Changing a nanobody against a PWWP domain-containing protein

The target is a PWWP domain-containing protein from Pancrustacea: MTEGYKLGDLVWAKMKGFSPWPGRVSIPTPELKHPKKGMSVQCIYFFGTNNYAWIEEHNIKPYQEHKEQLIKSSKSAAFKEACNQIEDYIVHPEVR

The starting nanobody, numbered sequentially along its chain, is: EVQLVESGGGLVQAGGSLRLSCVASGITDGLNHMAWYRQPPGNERDWVATILNSIKVYADSVKGRFTVSRDNAKNTLYLQMNSLEPEDTATYYCWDRSNRIWGQGTLVTVSS

In silico complex, binder last:
């Protein structure tokens, strides 16, 4: 069942080799080439690392509904900073 | 070109309810990324609630008591405030993240 993501949706996104990571659905940069057709992907901006990647939809979960569990996914400083950034994005009008 | 006008503020007794409205004009992308803030007298502006597409997020102090919603046909964002407490006394502002504009504010006073 597809969830139907929209631009700006806040998410957890899973990349190979990483814990689930906070991000938002975004418009890709010109340098980021779309994967081959037949893939259900979304372009995700990752908080903390400030990079973009195409993520298959089955590796994406809505942010708020899964926050309680997934915010504990890593103890790394980088992960904690990413979590701080998405929370600041929600509450601070000046955050991108 | 985009303007936000809040209304619905007033004096209400503790335990009461109030619904605020934020009417938008000049919006071209809908009310997709909106928020409510409040500024208690003599204090800094505090975040209250955010609506991002279909997701709604609330400050802990209002969770369970306040509900944000929108009616895109009327270009209006709402804040339903129930079980009001004196600590909810503030000027309430709506914020449009996409256009980075504030409304003028509407004053809510909750008497004990």
């Amino acid at each position: 069942m597809t969830e139907g993501y929209k631009l700006g949706d806040l998410v957890w996104a899973k990349m190979k080799g990483f814990s689930p990571w906070p991000g938002r659905v975004s418009i890709p940069t010109p340098e980021l080439k779309h994967p081959k057709k037949g893939m259900s992907v979304q372009c995700i901006y990752f908080f903390g690392t400030n990079n973009y990647a195409w993520i298959e939809e089955h590796n994406i979960k809505p942010y708020q509904e899964h926050k309680e569990q997934l915010i504990k996914s890593s103890k790394s400083a980088a992960f904690k900073e990413a979590c701080n950034q998405i929370e600041d994005y929600i509450v601070h009008p000046e955050v991108r | 070109e985009v303007q936000l006008v809040e209304s619905g503020g007033g004096l209400v007794q503790a335990g009461g309810s109030l619904r605020l409205s934020c009417v938008a004009s000049g919006i071209t992308d809908g009310l997709n990324h909106m928020a409510w803030y409040r500024q208690p007298p003599g204090n800094e502006r505090d975040w209250v609630a955010t609506i991002l597409n279909s997701i709604k997020v609330y400050a802990d102090s209002v969770k369970g008591r306040f509900t944000v919603s929108r009616d895109n046909a009327k270009n209006t964002l709402y804040l339903q405030m129930n079980s009001l407490e004196p600590e909810d006394t503030a000027t309430y502002y709506c914020w449009d993240r996409s256009n980075r504009i504030w409304g003028q504010g509407t004053l809510v006073t909750v008497s004990s």

All structures and binding outcomes here are computational predictions, and none has been measured.

The first round changes the binder's histidine 33, in CDR1, to tyrosine. The histidine only grazes the target's Leu7 and Gly8. The tyrosine variant is predicted to bind less avidly than the running best, here the starting design. It has no reliable modelled pose, and such slight contacts do little to explain the loss.

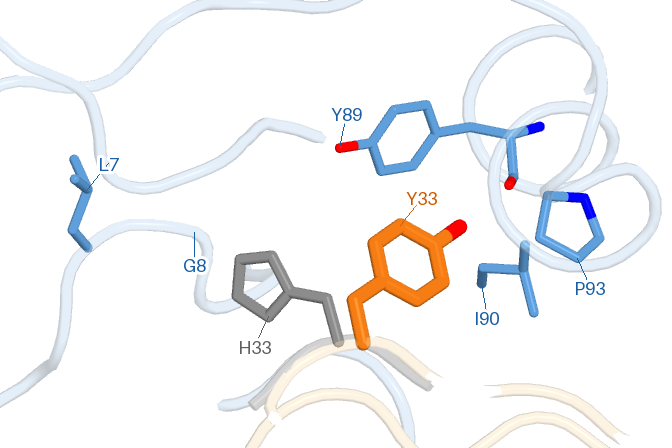
Histidine 33 to tyrosine near target Leu7, Gly8 and Tyr89, with the old side chain gray, the new one orange and target residues blue. These views use one predicted model apiece and draw its polar contacts as dashes; only those that persist from model to model count as bonds in the text.

Next, asparagine 53 in CDR2 goes to tryptophan. The asparagine hydrogen-bonds to the target's Asp9 and the backbone of its Leu7. Introducing tryptophan sharply lowers the predicted affinity. The complex cannot be placed with confidence, probably because a bulky ring cannot reproduce the bonds of a small amide.

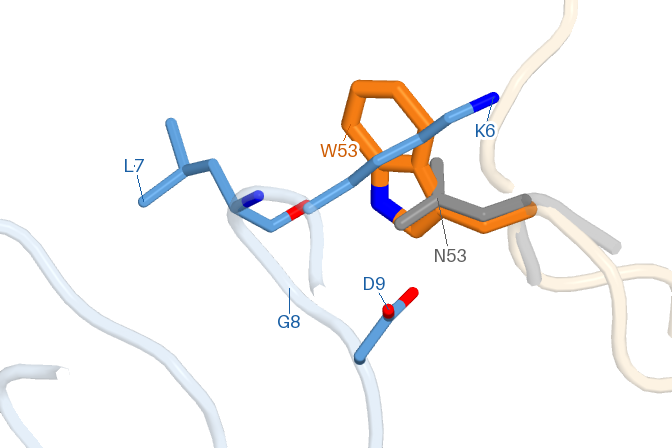
Asparagine 53 to tryptophan beside target Lys6, Leu7, Gly8 and Asp9.

Round three changes the same asparagine 53, partner of target Leu7 and Asp9, to glutamate. Predicted binding strength is far lower than for the running best, and no dependable pose emerges. Glutamate has no side-chain hydrogen to donate, and its negative charge may repel Asp9.

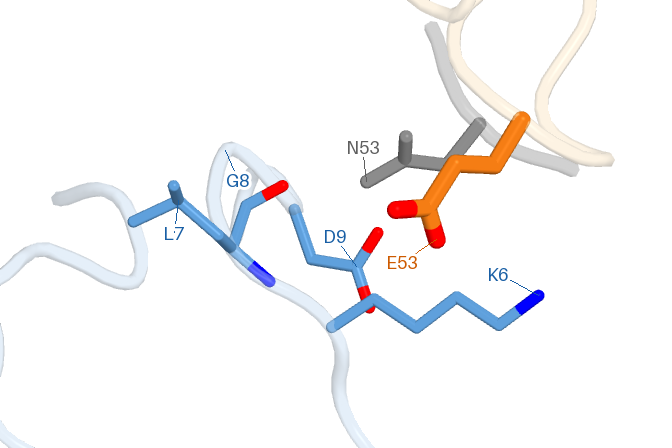
Asparagine 53 to glutamate, laid onto the earlier design's pose, with target Leu7 and Asp9.

Round four changes asparagine 53 to lysine, bringing a positive charge to the same Leu7 and Asp9 site. Swapping in lysine is expected to leave a weaker binder, though the loss is smaller than with glutamate. The pose is again uncertain. A charge complementary to Asp9 apparently cannot replace a short, well-placed amide.

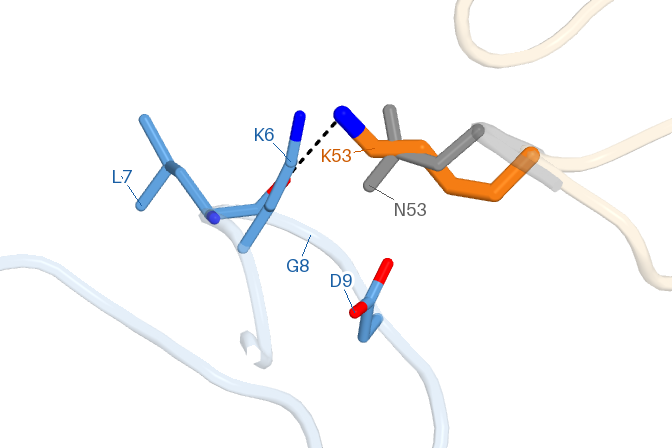
Asparagine 53 to lysine beside target Lys6, Leu7 and Asp9.

In CDR3, arginine 97 changes to isoleucine. The arginine rests against the target's Tyr89 and hydrogen-bonds to the backbone of Tyr89 and Val95. This variant is predicted to bind much less avidly than the running best. No trustworthy pose results, plausibly because a short, branched hydrocarbon offers nothing to those backbone groups.

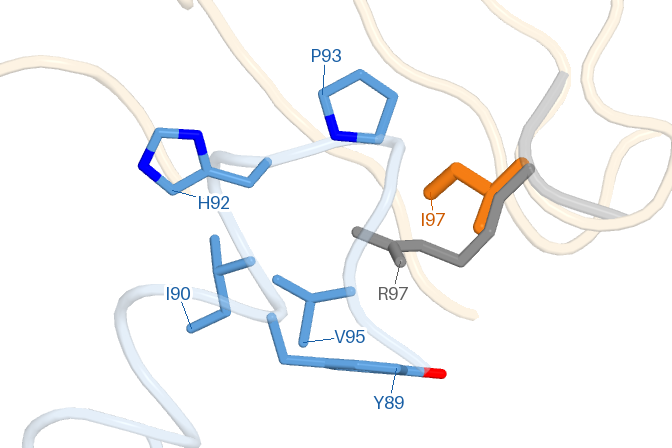
Arginine 97 to isoleucine, laid onto the earlier design's pose, with target Tyr89, His92 and Val95.

Round six pairs leucine 52 to phenylalanine in CDR2 with arginine 100 to leucine in CDR3. The leucine lies against the target's Leu10, and the arginine hydrogen-bonds to the backbone of its Pro93. Together these changes greatly lower the predicted affinity and leave the pose unresolved. The ring may crowd Leu10, or the lost bond may matter, but this round cannot separate the two.

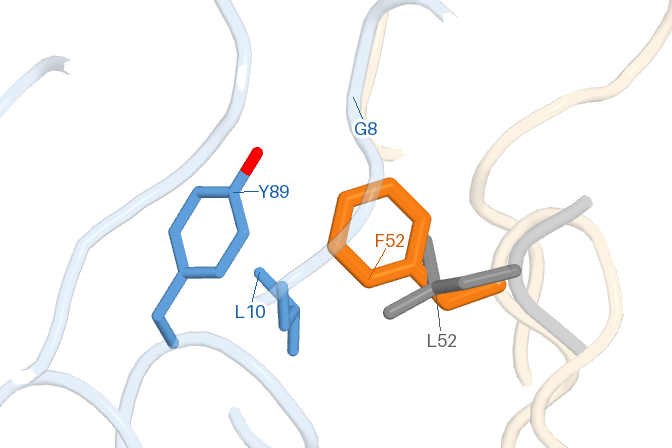
Leucine 52 to phenylalanine near target Gly8, Leu10 and Tyr89.

Leucine 52, the neighbour of target Leu10, now changes alone to arginine. Modelled binding strength falls far below that of the running best. There is no convincing pose, and a long, charged side chain is probably a poor match for this nonpolar contact.

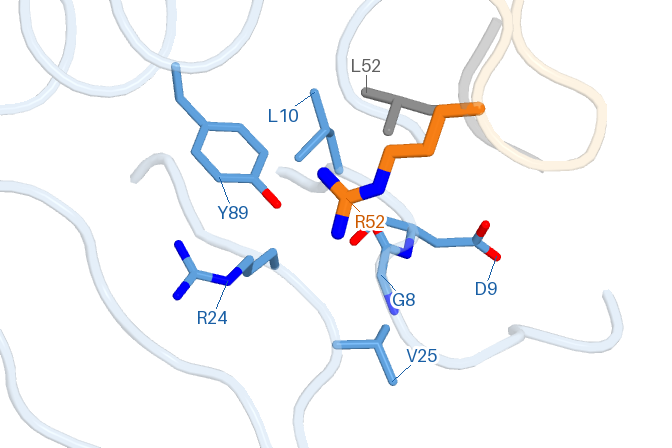
Leucine 52 to arginine, laid onto the earlier design's pose, with target Leu10, Arg24 and Tyr89.

Round eight changes arginine 97, which holds the backbone of target Tyr89 and Val95, to methionine. The swap is expected to leave a weaker binder, though less drastically than isoleucine. Its pose is unreliable too. Methionine keeps a long, flexible chain but lacks a charged, hydrogen-donating tip, which suggests that shape alone is insufficient.

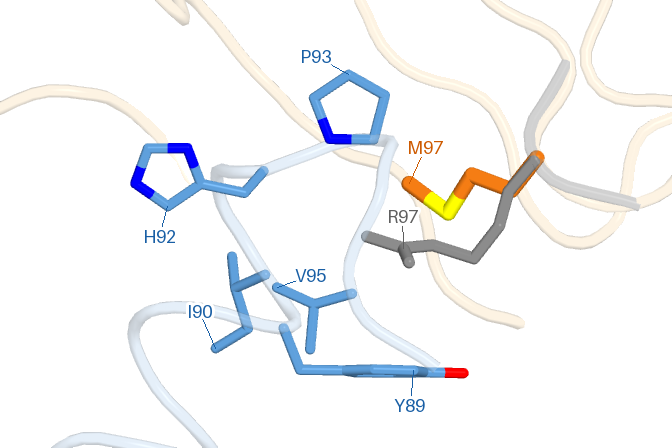
Arginine 97 to methionine, laid onto the earlier design's pose, with target Tyr89, Pro93 and Val95.

Round nine makes two CDR2 changes, isoleucine 55 to proline and valine 57 to glutamine. The isoleucine just brushes the target's Gln64, while the valine sits against Gln64 and Ile90. The double variant is expected to bind less avidly than the running best and has no well-defined pose. Proline could distort the loop, or glutamine could fit poorly against Ile90, and neither can be singled out.

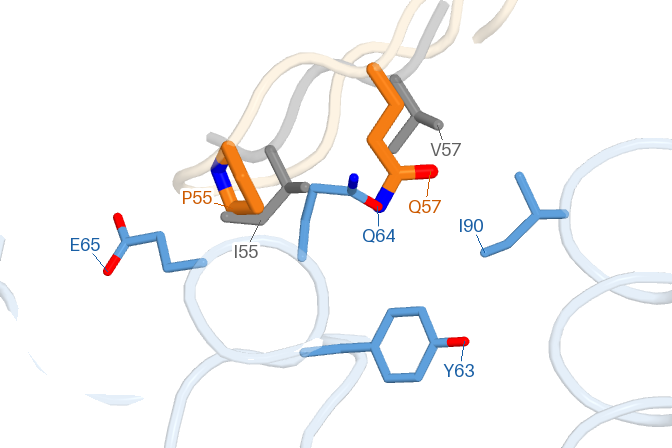
Isoleucine 55 to proline and valine 57 to glutamine near target Gln64 and Ile90.

Threonine 50 in CDR2, which hydrogen-bonds to the backbone of the target's Ile90, changes to leucine. Introducing leucine lowers the predicted affinity steeply, and the model settles on no clear arrangement. Losing the hydroxyl while adding bulk is the likely cause.

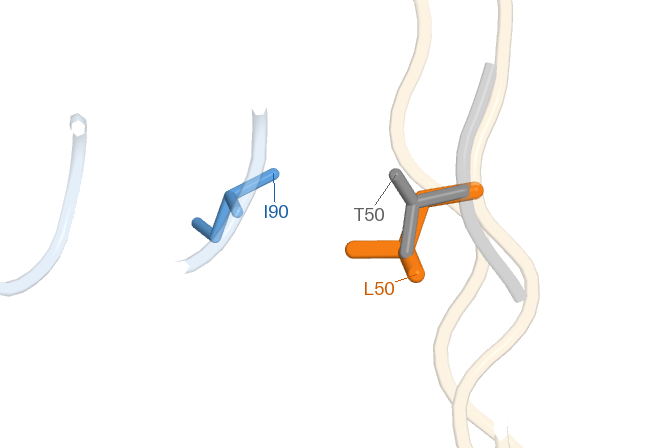
Threonine 50 to leucine, laid onto the earlier design's pose, with target Ile90.

Round eleven changes arginine 97, with its bonds to the backbone of target Tyr89 and Val95, to lysine. Predicted binding strength is higher than for the running best, so lysine is carried forward. It keeps those bonds and the packing against Tyr89, and it also bonds to the backbone of His92. Taken with isoleucine and methionine, this suggests that the site needs a positive hydrogen-bond donor, and that lysine's compact tip fits among the backbone carbonyls better than arginine's broad one.

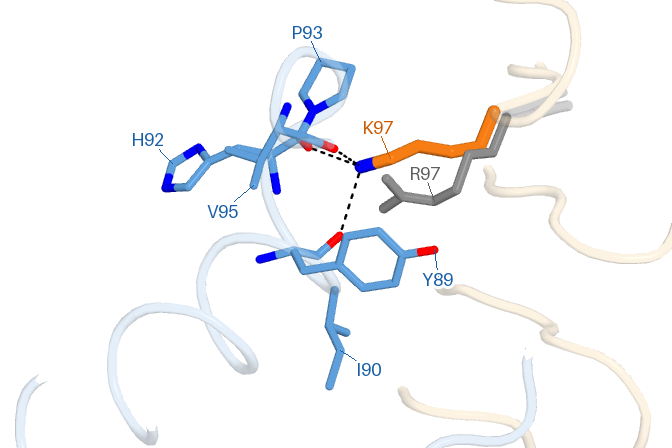
Arginine 97 to lysine among target Tyr89, His92, Pro93 and Val95.

On this new background, leucine 52 lies against the target's Gly8 and Leu10, and it changes to aspartate. The swap is expected to leave a much weaker binder, with no credible pose. Since arginine also fares badly, the spot seems to resist charge of either sign.

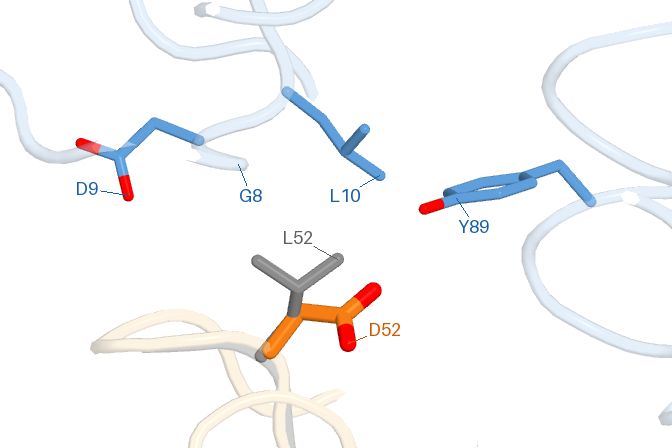
Leucine 52 to aspartate, laid onto the earlier design's pose, with target Gly8, Asp9 and Leu10.

Round thirteen changes asparagine 53, still bonded to target Leu7 and Asp9, to leucine. This variant is predicted to bind far less avidly than the running best, and its placement is uncertain. Leucine is roughly asparagine's shape, so the loss points to the amide's polarity as well as its size.

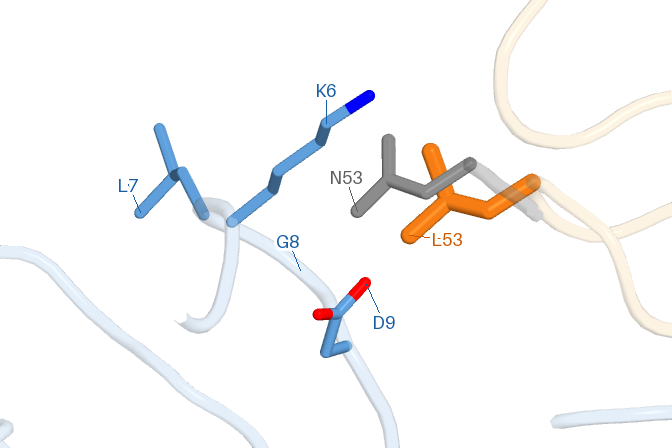
Asparagine 53 to leucine beside target Leu7, Gly8 and Asp9.

Asparagine 53 next changes to proline, at the same Leu7 and Asp9 contact. Introducing proline lowers the predicted affinity, though less than leucine does. The proline makes only glancing contact with those target residues, and the hydrogen bonds are gone, which probably accounts for the loss.

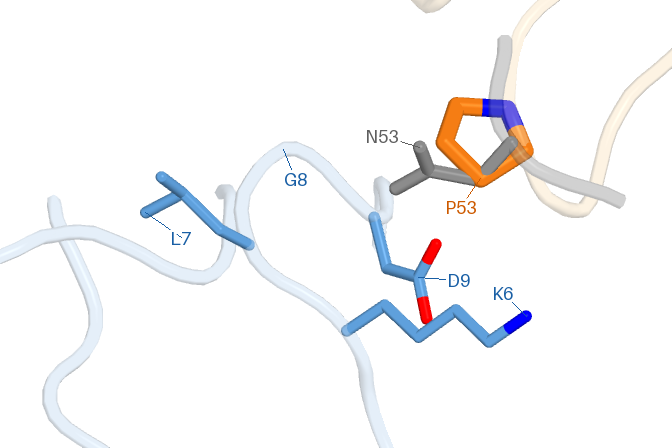
Asparagine 53 to proline beside target Lys6, Leu7 and Asp9.

Round fifteen combines leucine 52 to valine with valine 57 to histidine. The old leucine touches target Gly8 and Leu10, and the old valine touches Gln64 and Ile90. Modelled binding strength is far higher than for the running best, and both changes are kept. The binder's Val52 still meets Leu10, while its His57 retains the packing on Gln64 and Ile90 and adds a hydrogen bond to Gln64. Elsewhere, binder Asn32 now bonds to the backbone of target Leu7, and binder Thr50 presses against Ile90. A smaller residue at 52 may let the surfaces settle closer while histidine supplies a polar ring, but neither change is tested alone.

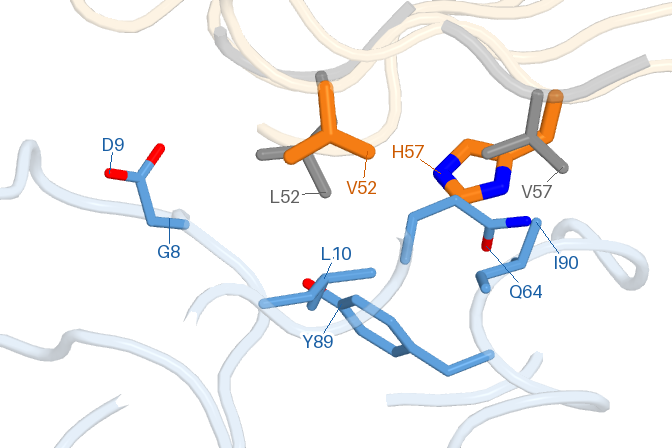
Leucine 52 to valine and valine 57 to histidine with target Leu10, Gln64 and Ile90.

Arginine 100 then changes to serine. In the running best it lies against the target's Arg96, bringing like charges close together. The swap is expected to leave about an equally good binder, and arginine stays. Serine scarcely reaches Arg96, so relief from repulsion may be offset by lost packing.

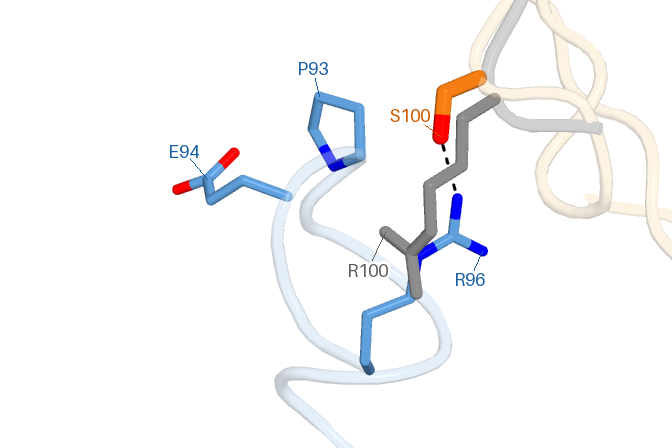
Arginine 100 to serine near target Pro93, Glu94 and Arg96.

Round seventeen changes lysine 56 in CDR2, which has no consistent target contact, to proline. The proline variant is predicted to bind more avidly than the running best and is kept. It only skims the target's Gln64, so contacts do not explain the gain. Proline may stiffen the loop next to the binder's His57.

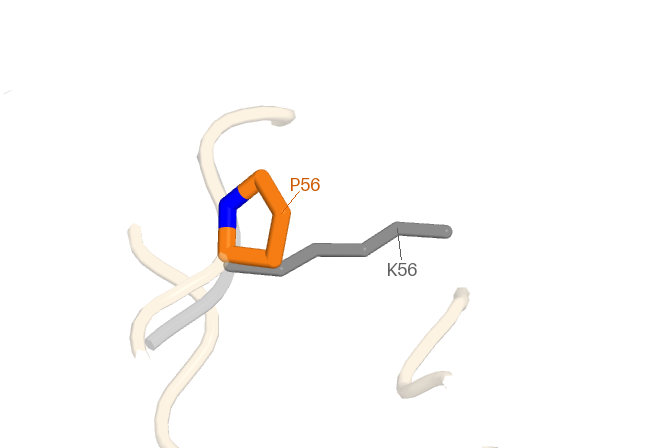
Lysine 56 to proline, with no target residue close enough to be drawn.

The best design overall carries leucine 52 to valine, lysine 56 to proline, valine 57 to histidine and arginine 97 to lysine. It has a confidently modelled interface and is predicted to bind far more strongly than the start.

Its sequence is: EVQLVESGGGLVQAGGSLRLSCVASGITDGLNHMAWYRQPPGNERDWVATIVNSIPHYADSVKGRFTVSRDNAKNTLYLQMNSLEPEDTATYYCWDKSNRIWGQGTLVTVSS

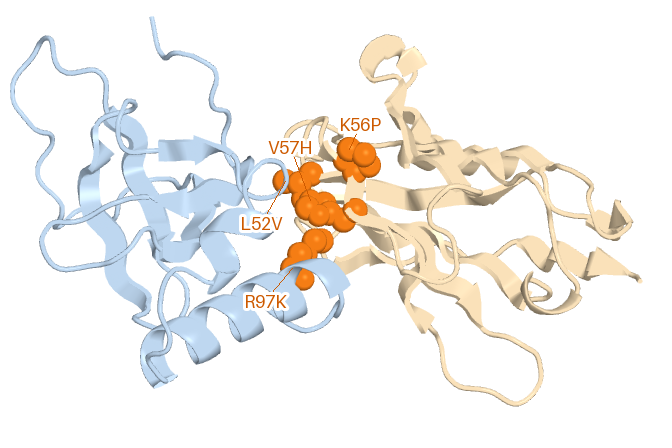
The whole final complex, with the target pale blue, the binder pale orange and the side chains that differ from the start as orange spheres.

The predictions favor a binder that satisfies this target's exposed backbone. Along the target's Tyr89 to Val95, that means lysine at binder position 97, ahead of arginine and any nonpolar residue tried, and the small hydroxyl-bearing threonine at 50. The binder's Tyr37, Trp47, Trp95 and Trp102 provide an aromatic surface for target Ile90, Val91 and Pro93, with Tyr37 also bonding to the backbone of Val91, though none of these is varied.

At the target's Leu7 to Leu10, the predictions favor asparagine at binder position 53 over every replacement tried, and a modest nonpolar side chain at 52. Valine there, paired with histidine at 57 against target Gln64 and Ile90, works best, and proline at 56 adds to it. Position 100 tolerates serine as well as arginine. The changes to avoid are charge at 52, tyrosine at 33, and any that remove the polar groups at 50, 53 or 97.